The starting design is a helical minibinder of 86 residues, set against a phage head-tail connector protein from Blautia, or possibly one domain of it.

Target sequence: MAYTETDLEITVDWLKDMLREKSSVADTEIRDLIESCVLELKIAGVQGKLTDPLYRQAVKLYAKAHFGYDSDSEKFLKAFQNLRDSMALSGEYGGGASGL

Starting binder sequence: SERAREFAAQLAAAEQRSYAAHGLAPISSEDLARIRLEFLRRLKGMTPESVQVILDDLLEDFALSDEEREEIEALGQEIIDEIEAQ

Structure prediction before any mutation:
Amino acid sequence: MAYTETDLEITVDWLKDMLREKSSVADTEIRDLIESCVLELKIAGVQGKLTDPLYRQAVKLYAKAHFGYDSDSEKFLKAFQNLRDSMALSGEYGGGASGL
Amino acid sequence: SERAREFAAQLAAAEQRSYAAHGLAPISSEDLARIRLEFLRRLKGMTPESVQVILDDLLEDFALSDEEREEIEALGQEIIDEIEAQ
Repeated sequence: MAYTETDLEITVDWLKDMLREKSSVADTEIRDLIESCVLELKIAGVQGKLTDPLYRQAVKLYAKAHFGYDSDSEKFLKAFQNLRDSMALSGEYGGGASGL
Repeated sequence: SERAREFAAQLAAAEQRSYAAHGLAPISSEDLARIRLEFLRRLKGMTPESVQVILDDLLEDFALSDEEREEIEALGQEIIDEIEAQ
């Protein structure tokens, strides 16, 4: 499992700082983004923990891509997808998407 | 590899400060250095444009000294140059 509830709550607070978001109204949206990102990484064959710095970098790019509403969203999404794919090929973060 | 270790050390300091600020348990310096070296390996498998996005993002998000910023920028350019040269 990629996270505990505590790890998720810490990550929400961290992403609020990264996104310059102060309102508690955004908490549910940011939590949903983290959960969606974790699932997308898992589907792509990427494993990791919300306490891992590289995994957190991927989550941050995903959040910036989906929380933002401007031209920067595309660059963050492309960077996320590229990092995700690179991580999937690694021994450290590739989650056993082996051909056996 | 000496450049990779230097990059890992600069990022490790910034990451530990960020972890402390957000209530995360510290990662041992050995584990953080290993993870940072893997980070560099992942960047070398990416497009130059995506690497630049990540480097700009790191420079924005961490409270870096001027020395740390210049070192990360120089190492980032070295990574991009390597990708473009194959």

Binder helix 1 lies by the target's Trp14 and Pro53. Helix 2 covers target Pro53 and Leu54 and reaches Ser86, Met87 and Tyr93. Helix 3 runs past target Phe76, Ala79 and Asn82, with its Asp57 and Asp61 forming salt bridges to the target's Lys60 and Lys64. All structures and binding outcomes here are computed, and nothing was measured.

## Variant 1: E38L, V53Y

Binder Glu38 packs against target Tyr93, and binder Val53 against target Lys75, Phe76 and Ala79. With both mutated, predicted binding is far weaker. No reliable pose emerges, so new contacts cannot be read. Tyrosine may be too large for the valine's site, but the loss of the glutamate could also matter.

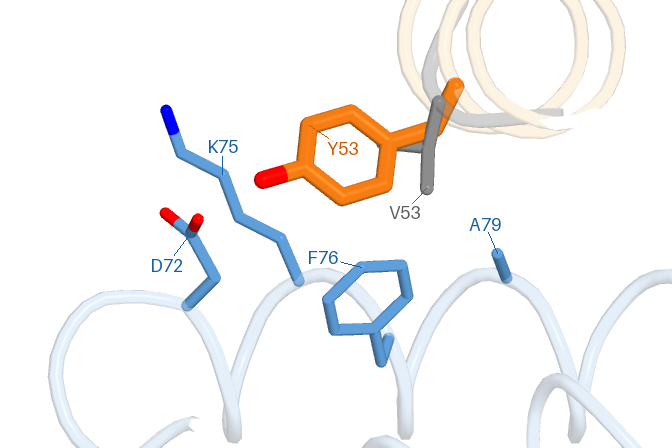
V53Y beside target Lys75, Phe76 and Ala79, with the old side chain gray, the new one orange and target residues blue. Here and below, any dashes link polar atoms that lie close in one sampled model; some don't hold up in repeat predictions, and the text doesn't count them.

## Variant 2: A12I, F62Y

Neither Ala12 in binder helix 1 nor Phe62 in a binder loop has a steady target contact. Predicted affinity rises, and both mutations are carried forward. Ile12 reaches target Pro53 and Tyr62 meets target Met18, while binder Glu15 gains a salt bridge to target Arg56. The added nonpolar contact plausibly outweighs the contacts that binder Tyr19 and Leu24 give up.

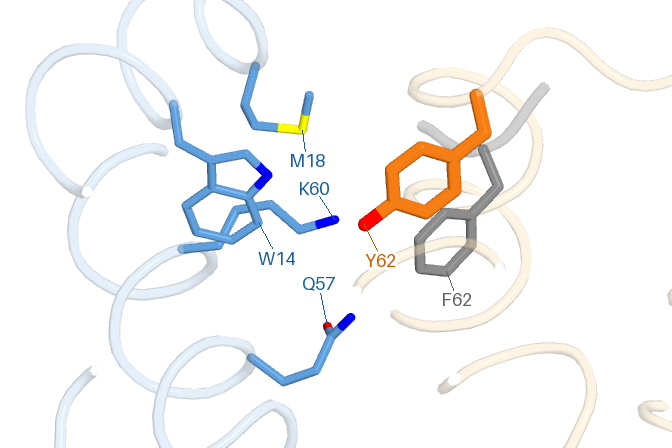
F62Y with target Trp14, Met18, Gln57 and Lys60.

## Variant 3: R34V, I54V, D57E

Binder Arg34 pairs with target Glu92, Ile54 rests on target Leu61, and Asp57 bridges target Lys60 and Lys64. The predicted effect is strongly negative. Val34 cannot form the salt bridge, Val54 only grazes Leu61, and Glu57 keeps Lys64 but loses Lys60. Even conservative changes can loosen a fit, though any of these could be responsible.

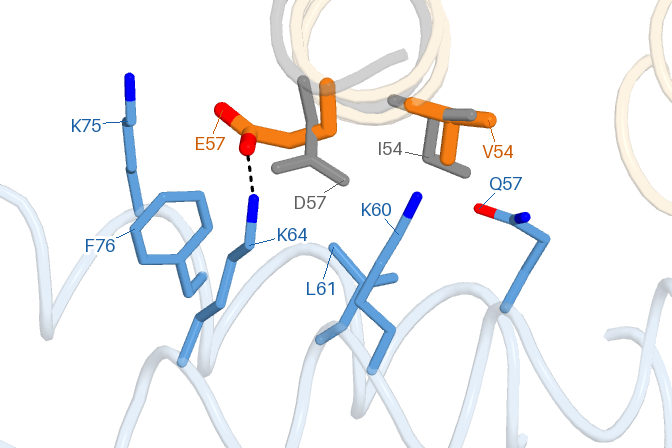
D57E and I54V near target Lys60, Leu61 and Lys64.

## Variant 4: L11V, Y19W, E73R

Binder Tyr19 lies against target Ile10, Thr11, Trp14 and Arg56 and hydrogen-bonds to Thr11. The binder's Leu11 and Glu73 make no lasting contact. Predicted binding is stronger, making this the best design so far. Trp19 covers the same residues without the hydrogen bond, while Val11 and Arg73 stay off the target. The broader ring may fill the patch better, but its contribution is not isolated.

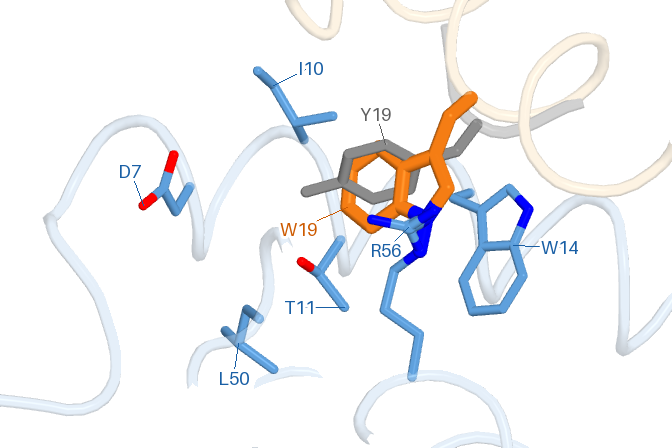
Y19W with target Ile10, Thr11, Trp14 and Arg56.

## Variant 5: I35Q, R42M, V53E

Binder Ile35 touches target Pro53, and Val53 sits on target Lys75, Phe76 and Ala79. Binder Arg42 packs along target Ser86, Met87 and Ser90, hydrogen-bonding to Ser86 through both side chain and backbone. These mutations are predicted to destabilize the complex severely. Gln35 adds a hydrogen bond to target Asp52, but Met42 loses the Ser86 bonds and Glu53 puts a charge against Phe76 and Ala79. Both changes are plausible costs.

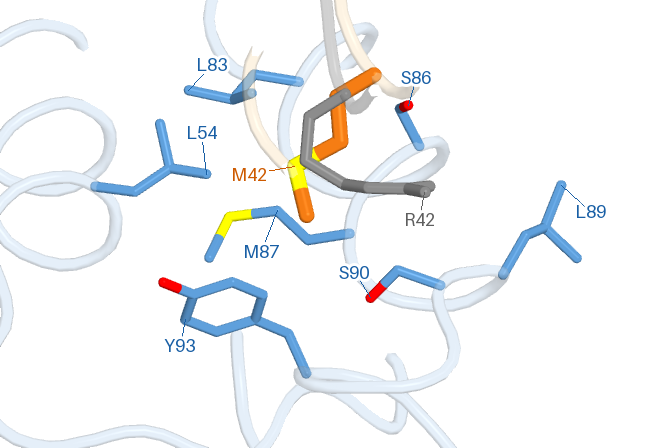
R42M among target Leu54, Ser86, Met87 and Tyr93.

## Variant 6: L58G, E60Q

In binder helix 3, Leu58 has no steady target contact, and the backbone of Glu60 hydrogen-bonds to target Arg20. Predicted affinity falls. Neither new residue holds the target, and the Arg20 bond disappears. Glycine favors helices poorly, so it may unsettle the segment carrying the binder's Asp57 and Asp61.

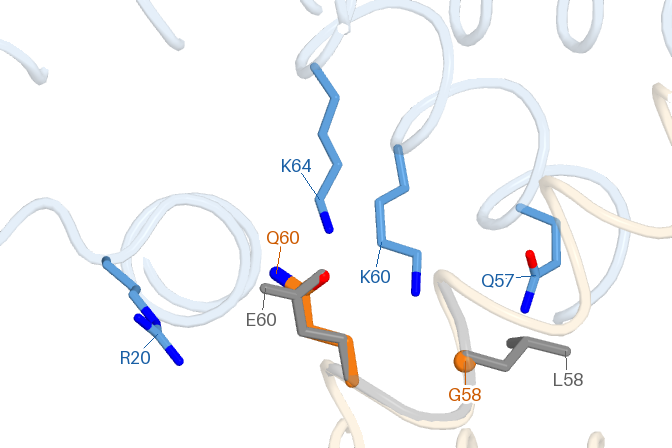
E60Q and L58G near target Arg20, Lys60 and Lys64.

## Variant 7: M46W, S50T

Binder Met46, in a loop, packs against target Asn82 and Leu83. Binder Ser50 touches target Ala79 and hydrogen-bonds to Asn82. The pair is expected to hurt binding badly. Thr50 keeps the serine's contacts, while Trp46 leaves Asn82 for target Leu54 and Ser86. Binder Arg42 loses its packing on Ser86 and Met87, suggesting that the large ring crowds it.

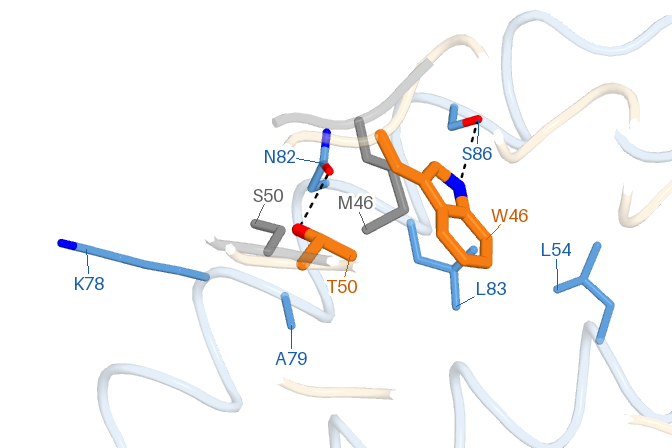
M46W and S50T with target Leu54, Asn82, Leu83 and Ser86.

## Variant 8: E15S, S50A, E60A

Binder Glu15 contacts target Trp14, Pro53 and Gln57, while Ser50 bonds to target Asn82 and the Glu60 backbone to target Arg20. Predicted binding is essentially unchanged, and the mutations are not kept. Ser15 hydrogen-bonds to target Arg56, Ala50 still packs without its hydrogen bond, and Ala60 retains the backbone bond. The original side chains appear replaceable, although gains could be offsetting losses.

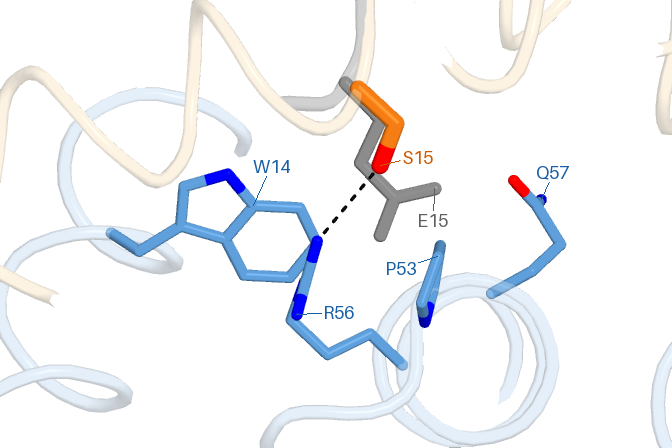
E15S with target Trp14, Pro53, Arg56 and Gln57.

## Variant 9: V53W, E60Q, Y62E

Binder Val53 occupies the site at target Phe76 and Ala79, the Glu60 backbone holds target Arg20, and Tyr62 brushes target Met18 and Lys60. Predicted affinity falls sharply. Trp53 lies against target Asp72 and Lys75 instead, and Gln60 and Glu62 make only fleeting contacts. As with tyrosine, a large ring at position 53 may not fit, though the other mutations share suspicion.

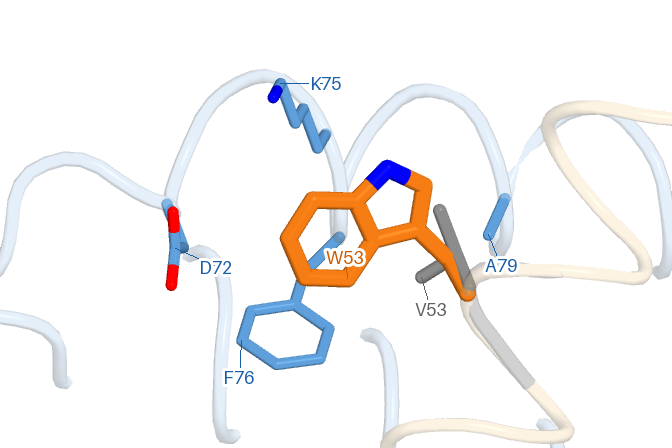
V53W with target Asp72, Lys75, Phe76 and Ala79.

## Variant 10: R42W, S50E

Binder Arg42 hydrogen-bonds to target Ser86, and Ser50 nestles against target Ala79 and Asn82. Here predicted binding is weaker. Trp42 shifts toward target Leu61, Asn82 and Leu83, leaving binder Arg41 to bond with Ser86, and Glu50 hardly reaches Asn82. Both replacements may be too large to preserve the local fit.

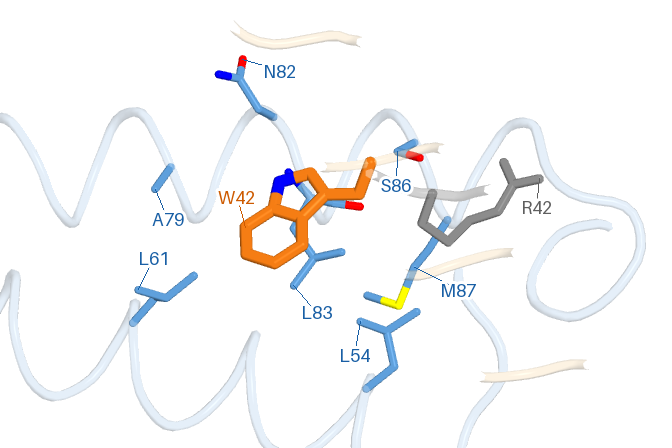
R42W with target Leu61, Asn82, Leu83 and Ser86.

## Variant 11: R42Y, G45A

Binder Arg42 lies along target Ser86, Met87 and Ser90, and nearby Gly45 skims target Asn82 and Ser86. A large drop in affinity is predicted. Tyr42 keeps the bond from its own backbone and reaches target Leu54 and Leu83, but loses the side-chain bond, while Ala45 remains peripheral. Binder Trp19 also slips off target Ile10 and Thr11, so the ring may be shifting the whole binder.

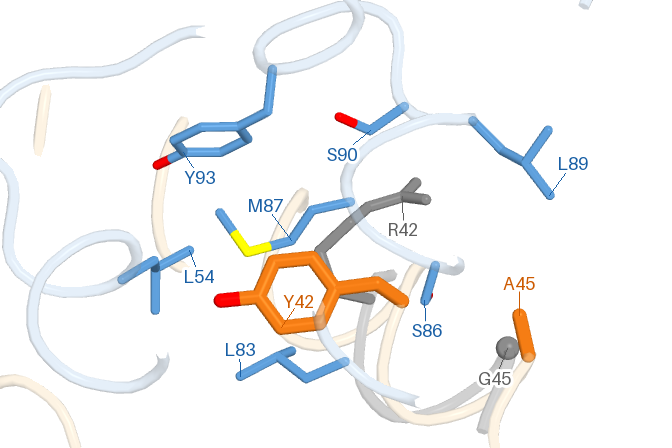
R42Y and G45A near target Leu54, Leu83, Ser86 and Met87.

## Variant 12: Q16E, R42V

Binder Gln16 lightly contacts target Pro53 and Arg56, and Arg42 is anchored at target Ser86. The predicted effect is about neutral, so neither mutation is adopted here. Glu16 forms a salt bridge with Arg56. Val42 retains its backbone bond to Ser86 and packs against target Leu54, Met87 and Tyr93. Arginine is apparently not indispensable, although the new salt bridge may mask a cost.

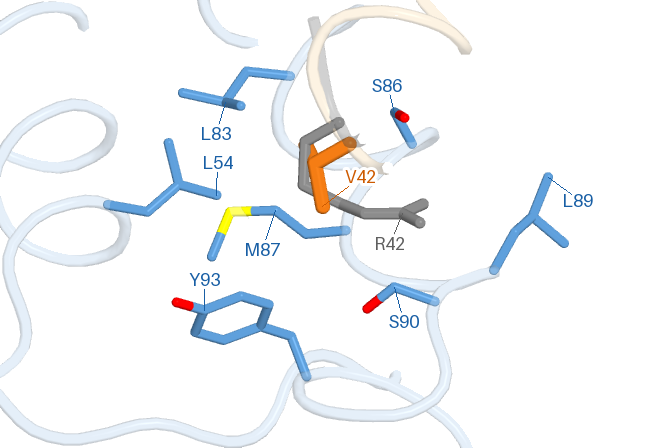
R42V among target Leu54, Ser86, Met87 and Tyr93.

## Variant 13: Q16V, D57K

Binder Gln16 sits at the fringe of target Arg56, while Asp57 pairs with target Lys60 and Lys64. Predicted binding becomes much weaker, and the model finds no dependable pose. The likeliest cause is repulsion from placing a lysine beside the target's lysines, though Q16V is not tested separately.

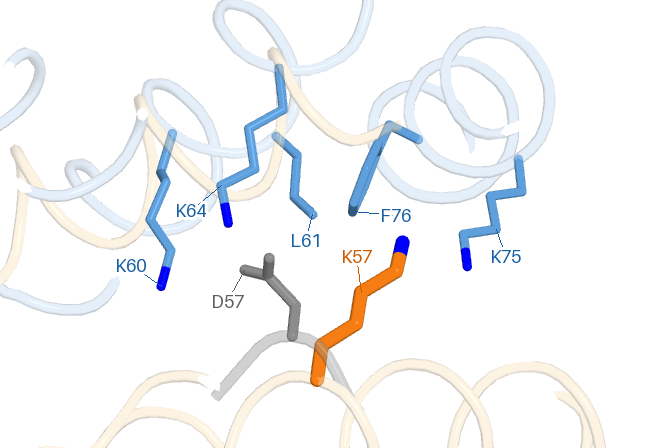
D57K near target Lys60 and Lys64, with the variant laid onto the earlier design's pose.

## Variant 14: I35K, V53N

Binder Ile35 rests on target Pro53, and Val53 on target Lys75, Phe76 and Ala79. The mutations are expected to hurt binding. Lys35 still touches Pro53, but Asn53 keeps only Lys75, and the binder's Ile12 and Glu15 lose Pro53. Polar side chains seem a poor match for these largely nonpolar spots.

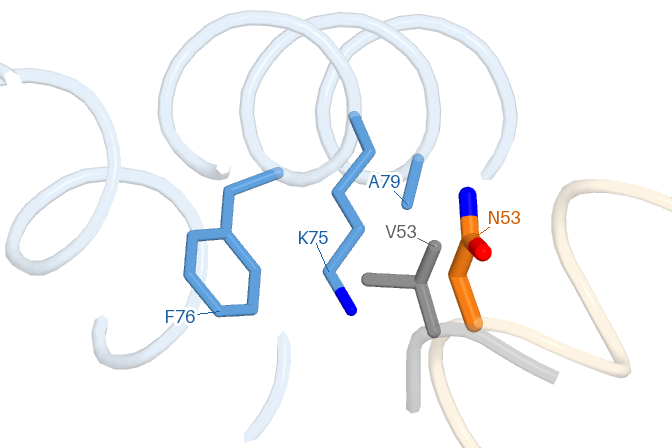
V53N with target Lys75, Phe76 and Ala79.

## Variant 15: I27T, E38K

Binder Ile27, in a loop, touches target Pro53. Binder Glu38 packs against target Leu54 and Tyr93 and hydrogen-bonds to Ser90, but lies close to the like-charged target Glu92. The predicted effect is negative. Lys38 gains a salt bridge to target Asp52 yet gives up Leu54 and Ser90, and Thr27 leaves the interface. Better charge matching apparently does not repay the lost contacts.

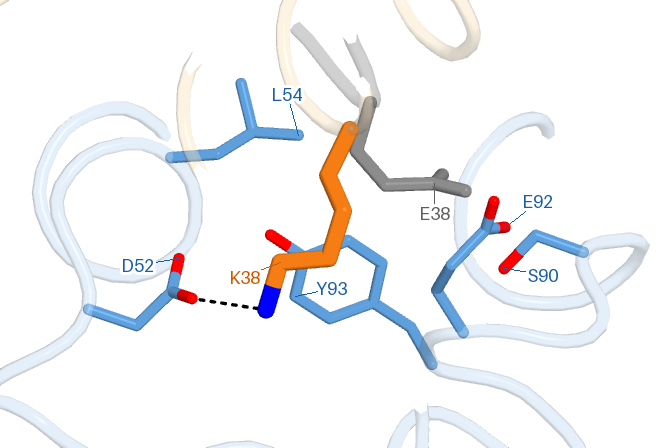
E38K with target Asp52, Ser90, Glu92 and Tyr93.

## Variant 16: I12M, I35M

The binder's Ile12 and Ile35 both pack against target Pro53. Predicted affinity holds roughly steady, and the best design so far stands. Both methionines keep that contact, and Met35 also touches target Asp52. This surface seems to accept nonpolar side chains of differing shape.

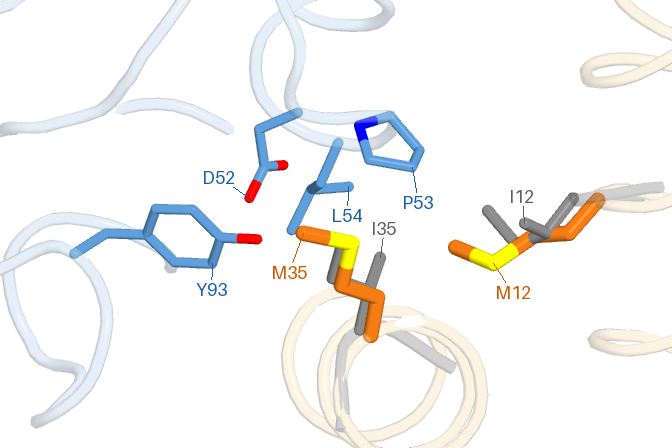
I35M and I12M around target Asp52, Pro53 and Leu54.

## Variant 17: Q16E, G45R

Binder Gln16 is in marginal contact with target Pro53 and Arg56, as is Gly45 with target Asn82 and Ser86. The pair is predicted to stabilize the complex, and both mutations are carried forward. Glu16 packs against Pro53 and forms a salt bridge with Arg56, while Arg45 only skirts the target. The salt bridge, also seen in variant 12, is the more visible explanation, but replacing glycine may steady helix 2 as well.

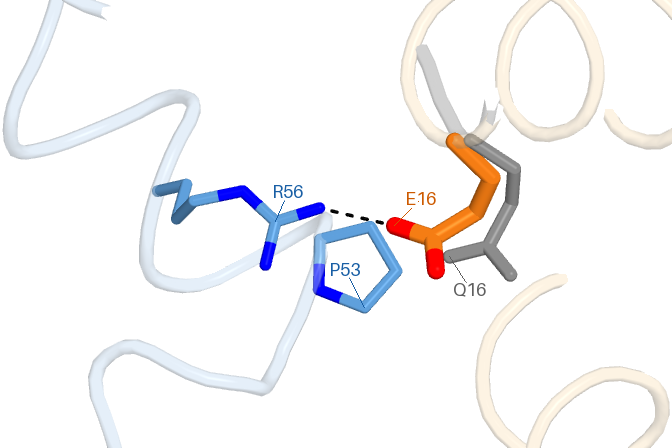
Q16E with target Pro53 and Arg56.

## Variant 18: G23A, R42F, D61E

Binder Gly23 grazes target Ile10, Arg42 bonds to target Ser86, and Asp61 touches target Met18 while bridging Lys60 and Lys64. Predicted affinity drops steeply. Phe42 packs widely, from target Leu54 to Tyr93, but loses the Ser86 hydrogen bonds. Glu61 trades Lys60 for target Arg20, and Ala23 changes little. The extra packing probably cannot make up for the disturbed polar anchors.

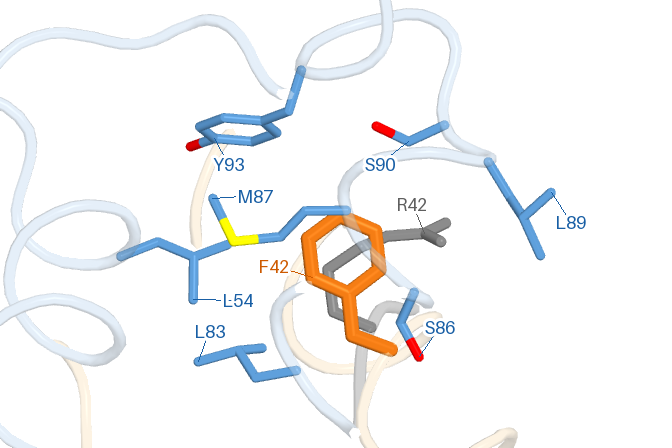
R42F with target Leu54, Leu83, Ser86, Met87 and Tyr93.

## What the predictions favor

The best design overall is variant 17, which carries L11V, A12I, Q16E, Y19W, G45R, F62Y and E73R. Its modelled interface is confident, and its predicted binding is far stronger than that of the starting design.

Final binder sequence: SERAREFAAQVIAAEERSWAAHGLAPISSEDLARIRLEFLRRLKRMTPESVQVILDDLLEDYALSDEEREEIRALGQEIIDEIEAQ

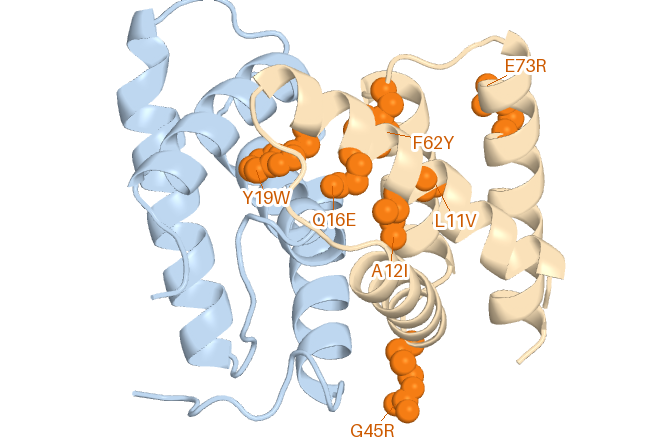
The final complex, with the target pale blue, the binder pale orange and side chains that differ from the start as orange spheres.

Because mutations always came in groups, single-position preferences are inferences. Around target Pro53, the predictions favor nonpolar side chains at binder positions 12 and 35, either isoleucine or methionine. They also favor tryptophan at 19 over the target's Ile10 and Trp14 patch, glutamate at 16 facing target Arg56, and tyrosine at 62 against target Met18, where it also hydrogen-bonds to Gln57 and Lys60 in the final model.

In the middle of the interface, the favored binder residues are Glu38 by target Tyr93, Arg42 on target Ser86, and Met46 against target Asn82 and Leu83. Valine may be tolerated at 42. Helix 3 is best served by serine or alanine at 50, compact nonpolar valine at 53, isoleucine at 54, and aspartates at 57 and 61 facing target Lys60 and Lys64.

The predictions argue against aromatic rings at binder positions 42, 46 and 53, polar residues at 35 and 53, and glycine at 58. They also disfavor lengthening the aspartates or reversing the charge at 57. Added contacts alone are a poor guide, since several variants gain new ones, lose established ones and end with weaker predicted binding.